# Fitting a minibinder to a helical surface of a DUF2508 protein

The surface in question was formed by two helices and the short loop between them, in a DUF2508 domain-containing protein from Paenibacillus sp. IHBB 10380. It offered a strip of aromatic and aliphatic side chains bordered by acidic ones, and an 88-residue minibinder covered it with its first and third helices.

Target sequence: MKKTWNSWFKKELEEERAEKRSLYTEVLRARARWEEAVMYFEEASGVEEIDYAIHMLEAAEIKYQMYLKQAKKIGLDRSQIYDVEESAV

Starting binder: RRRRRMERRLLRLFLKAGRELADELEEKAEDADDDVKDFIDQSREILDEIQEFLDESDDDVDVDELLEQQRIALKVIRELITVIKALS

Predicted starting complex, target first:
Amino acid sequence: MKKTWNSWFKKELEEERAEKRSLYTEVLRARARWEEAVMYFEEASGVEEIDYAIHMLEAAEIKYQMYLKQAKKIGLDRSQIYDVEESAV
Amino acid sequence: RRRRRMERRLLRLFLKAGRELADELEEKAEDADDDVKDFIDQSREILDEIQEFLDESDDDVDVDELLEQQRIALKVIRELITVIKALS
Repeated sequence: MKKTWNSWFKKELEEERAEKRSLYTEVLRARARWEEAVMYFEEASGVEEIDYAIHMLEAAEIKYQMYLKQAKKIGLDRSQIYDVEESAV
Repeated sequence: RRRRRMERRLLRLFLKAGRELADELEEKAEDADDDVKDFIDQSREILDEIQEFLDESDDDVDVDELLEQQRIALKVIRELITVIKALS
């Protein structure tokens, strides 16, 4: 009984941690795409390239906000989220 | 502080892009009517005000104020793109 109960709690905790790690990874990936868009913007010249760069940047921001909202729903620690934002520089 | 540095870098890129677009519109609109010339002048004035904000600020600037300046700069950029495309 006790051994089975401890094993069950451990499994549930591991599954919760895996879900949080996966979402944290997606937040990091979205931030990297945003940084990519900024670098593309830096090289953009003329109306066509600047227009495209703005669209890239806006799409990356939407994706980032989407994953941040999901992180909030599952209770991802706010300090983990802030750490991602702080390290983006 | 790192967020502010990145957002300040982005604002500098927006100002550079806005000025480049204003220069391009001015070249394409050499024979344009006074309304287009006024629009270019107004766009440059707004970008200059944002440049002053950036010059007077540092890495401790309020992020919300910085993001508002970015929003204004993007609006100017989009309007310039719209006019340039209309003349093309």

Binder helix 1 ran from the target's Trp34, past Phe41 and Glu42, to the loop at Ser45 and Gly46. Helix 3 faced the target's Val47, Asp51, Ile54 and Glu58. All structures and changes in binding here were computed, and none was measured. Each candidate was made from, and compared with, the baseline, meaning the best design up to that point.

## The middle of helix 1

The first candidate carried K16R, and predicted binding was unchanged. The binder's Lys16 had only grazed the target's Glu42, and arginine, though equally positive, found no lasting partner. The starting design remained the baseline.

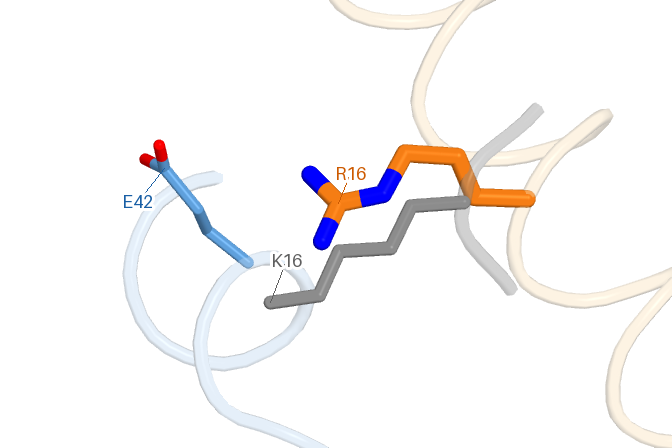
K16R is shown beside target Glu42, with the old side chain in gray, the new one in orange and the target in blue. In every panel, a dashed line is a polar contact in that particular model; a bond that most other predictions lack is treated as absent in the text.

With L13A, predicted binding was improved. Leucine had rested against the target's Phe41 and Glu42, and the much smaller alanine still reached both. The binder's Met6, Glu7 and Arg9 gained packing against target Glu35, Trp34 and Glu42, respectively, while its Ile77 left target Ile54. Removing bulk may have let helix 1 settle closer. This candidate became the baseline.

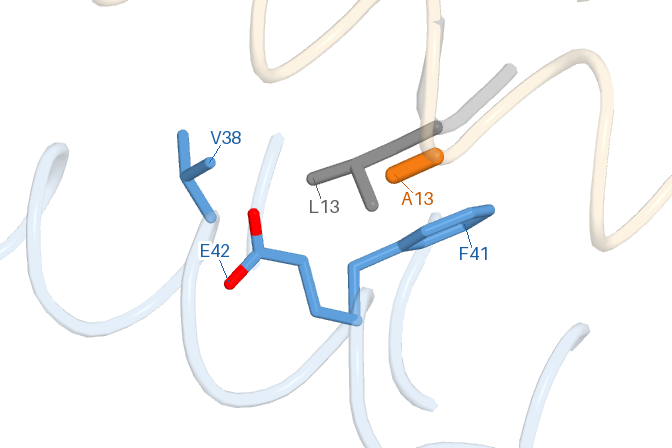
L13A is shown with target Val38, Phe41 and Glu42.

## The start of helix 1 and the face of helix 3

The combination of M6V, R9K and I81A was predicted to bind far more weakly. The binder's Met6 had spread across target Trp34, Glu35 and Val38, whereas valine just brushed Glu35. Lysine failed to keep arginine's salt bridge to target Glu42, and alanine gave up most of isoleucine's contact with target Val47 and Asp51. All three shorter side chains lost contact, so the damage could not be assigned to any one.

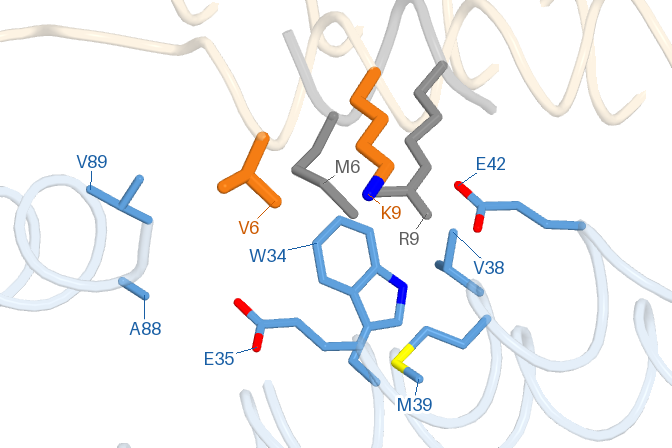
M6V and R9K are shown with target residues including Trp34, Glu35, Val38 and Glu42.

Together, R2Y, A13F and I81V underperformed in silico by a wide margin. Tyrosine lay against the target's Arg31 and hydrogen-bonded to its Glu35, and valine kept isoleucine's partners. Phenylalanine met target Val38 and Glu42 but not Phe41, and the packing that the binder's Met6 and Arg9 had gained with L13A disappeared. Renewed crowding at position 13 was a plausible cause, though not an isolated one.

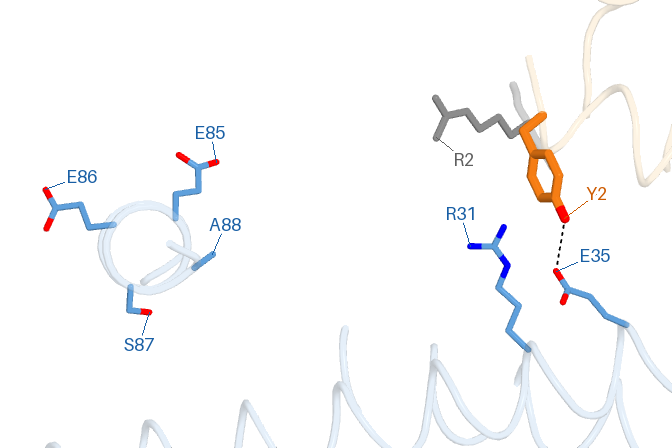
R2Y is shown with target Arg31, Glu35 and Glu85 through Ala88.

R2T alone left predicted binding unchanged. The binder's Arg2 had skimmed the target's tail, Glu85 through Ala88, and threonine made no consistent contact.

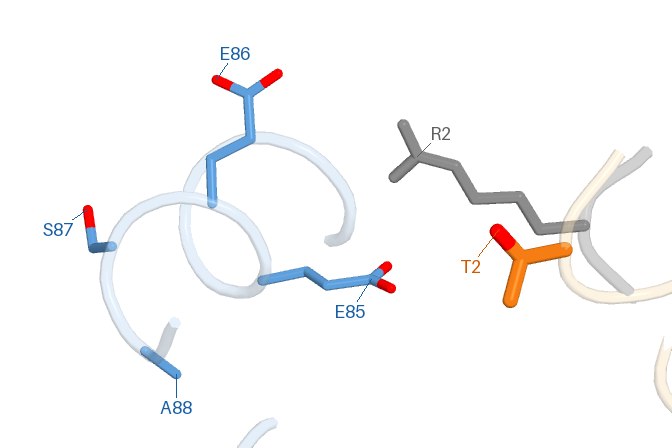
R2T is shown with target Glu85 through Ala88.

R2A performed on a par with the baseline in silico. Alanine also let go of the target's tail, suggesting that a positive charge near those glutamates contributed little.

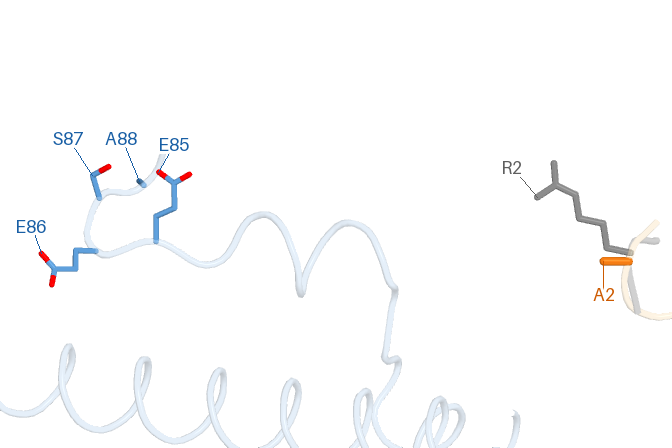
R2A is shown with target Glu85 through Ala88.

## The polar borders

R78M was predicted to bind about as tightly as the baseline. The binder's Arg78 had formed a salt bridge with target Glu58, while methionine only brushed Ile54 and Glu58. Salt bridges near solvent often yield little net gain, because water already accommodates both charges, and that may have applied here.

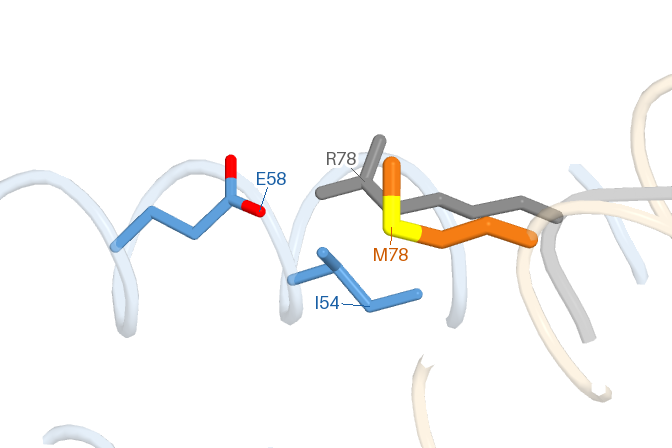
R78M is shown with target Ile54 and Glu58.

With E20D, predicted binding held level. The binder's Glu20 had hydrogen-bonded to target Ser45 and the backbone of Gly46. Aspartate, one carbon shorter, kept no hold on the loop, so those bonds appeared dispensable.

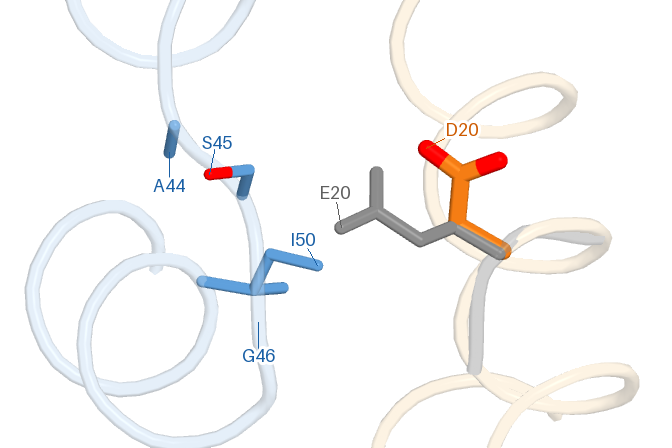
E20D is shown with target Ala44, Ser45, Gly46 and Ile50.

## Along Phe41 and the target's loop

The candidate with R9M, F14Y and L21V was predicted to bind more weakly. Methionine still lay against target Glu42 but could not pair with its charge. Tyrosine retained target Phe41 and Leu57, and valine retained Val47 and Ile50, while neighboring contacts shifted. The missing salt bridge or the smaller side chain at position 21 could have been responsible.

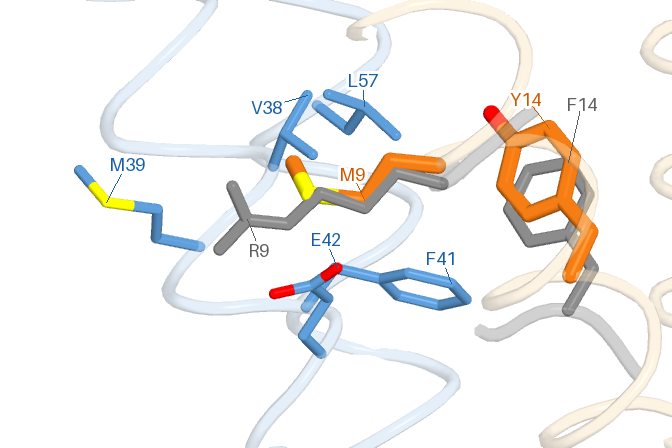
F14Y and R9M are shown with target Val38, Met39, Phe41, Glu42 and Leu57.

F14Q made no appreciable difference to predicted binding. Glutamine kept the contact with target Phe41 and lost Leu57, while the binder's Leu10 and Ile77 picked up target Phe41 and Ile54, respectively. These neighbors may have compensated for the missing ring.

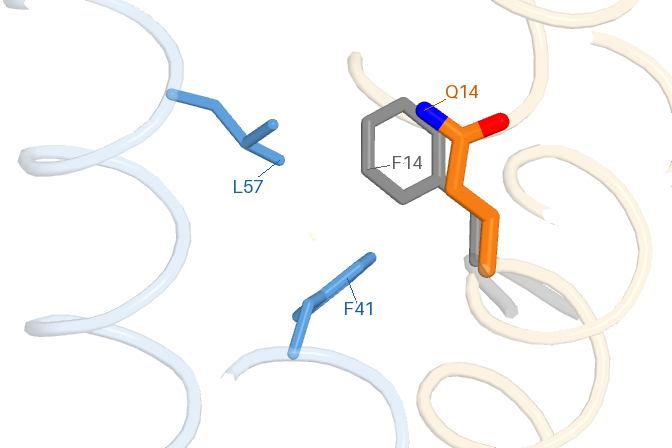
F14Q is shown with target Phe41 and Leu57.

E24N matched the baseline in silico. The binder's Glu24 had sat at the fringe, near target Gly46 and Val47, and asparagine made only a glancing contact with Val47.

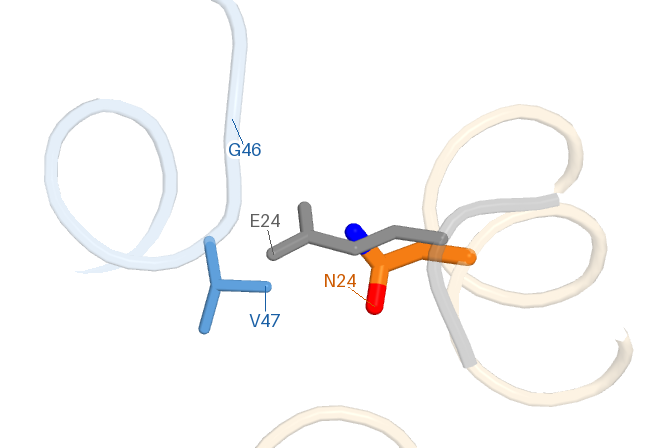
E24N is shown with target Gly46 and Val47.

A13R was predicted to diminish binding. Arginine retained contact with target Phe41 and Glu42 and added hydrogen bonds to the backbone of Phe41 and Ala44, but the binder's Glu20 no longer rested on target Ser45. As with leucine, the likely difficulty was bulk, which the extra bonds apparently could not offset.

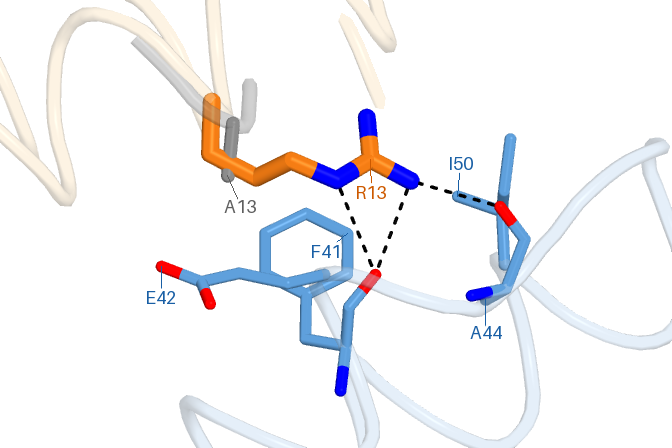
A13R is shown with target Phe41, Glu42, Ala44 and Ile50.

## The target's tail and the patch around Glu58

With R2L, predicted binding was unchanged. Leucine lost arginine's faint contact with the target's tail and found no hydrophobic partner in its place.

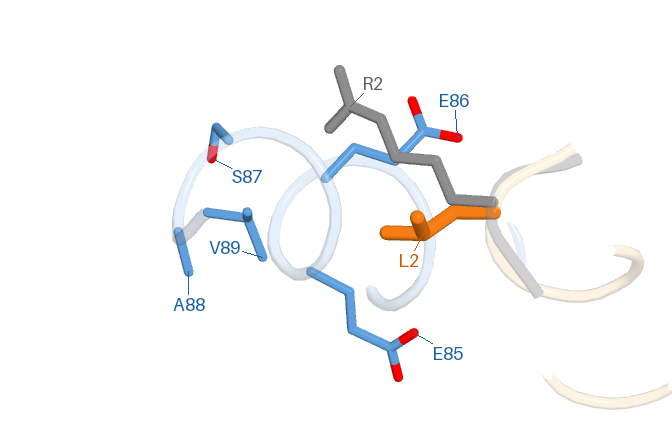
R2L is shown with target Glu85 through Val89.

Combining R2L, K16I and R78H gave a candidate comparable to the baseline in silico. Neither leucine nor isoleucine engaged the target consistently, and histidine replaced the salt bridge to target Glu58 with a hydrogen bond. Each of these positions had already tolerated a single substitution.

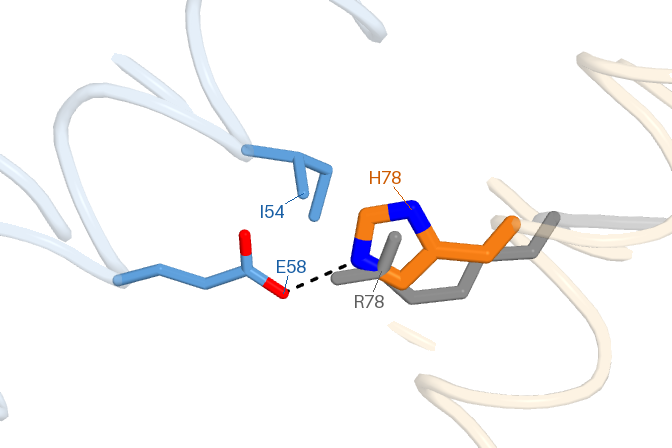
R78H is shown with target Ile54 and Glu58.

A13T, F14M and L74Q together were predicted neither to boost nor to diminish binding. Threonine, still fairly small, kept target Phe41 and Glu42. Methionine held target Phe41 but not Leu57, and glutamine took over leucine's contact with Ile54. New contacts elsewhere, including a salt bridge from binder Arg3 to target Glu85, brought no net benefit, and the L13A design remained the baseline.

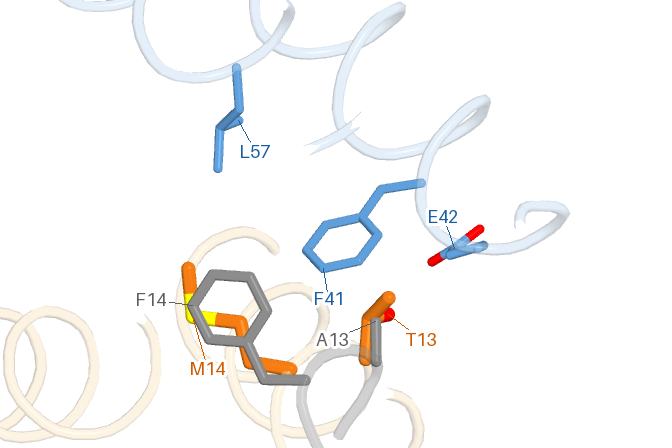
A13T and F14M are shown with target Phe41, Glu42 and Leu57.

The candidate with F14Y, L74K and K85Y was predicted to bind more tightly. The binder's Tyr14 kept target Phe41 and exchanged Leu57 for Ile54, while position 74 left Ile54 to form a salt bridge with target Glu58. The binder's Tyr85 lay against target Val47, as lysine had, and replaced the salt bridge to Asp51 with a hydrogen bond. Binder Leu10 also reached target Phe41. Tyr14 may have covered the hydrophobic spot that Leu74 vacated, but no substitution could be credited alone, and F14Y had also appeared in a candidate that underperformed. All three were kept.

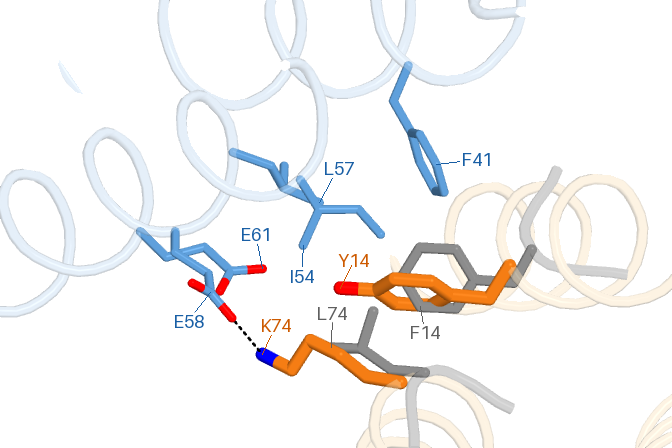
F14Y and L74K are shown with target Phe41, Ile54, Leu57, Glu58 and Glu61.

## The whole interface

That candidate was the best overall, carrying L13A, F14Y, L74K and K85Y. It outperformed the starting design in silico, and its interface was modelled with confidence.

Final binder: RRRRRMERRLLRAYLKAGRELADELEEKAEDADDDVKDFIDQSREILDEIQEFLDESDDDVDVDELLEQQRIAKKVIRELITVIYALS

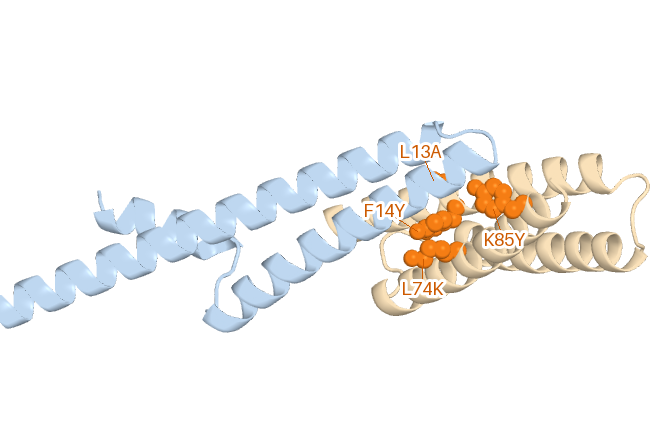
The final complex is shown with the target in pale blue, the binder in pale orange and side chains that differ from the start as orange spheres.

Most clearly, the predictions favored a small side chain at binder position 13, opposite target Phe41 and Glu42. Alanine did better than leucine or arginine, so bulk there was the thing to avoid. Around it, the binder's Leu10, Ala17, Leu21 and Ile84 covered the hydrophobic strip, although their individual contributions were not tested.

On the less certain evidence of combined substitutions, the predictions favored a long hydrophobic Met6 over target Trp34 and Val38, Arg9 paired with target Glu42, and a full-sized Ile81 against target Val47. Shortening all three was very costly. They also favored Tyr14, Lys74 and Tyr85 as a set, supplying aromatic cover for the strip and polar partners for target Glu58 and Asp51. Binder positions 2, 16, 20, 24 and 78 tolerated the single substitutions tried, suggesting that close fit along the strip mattered more than any one polar contact at these border positions.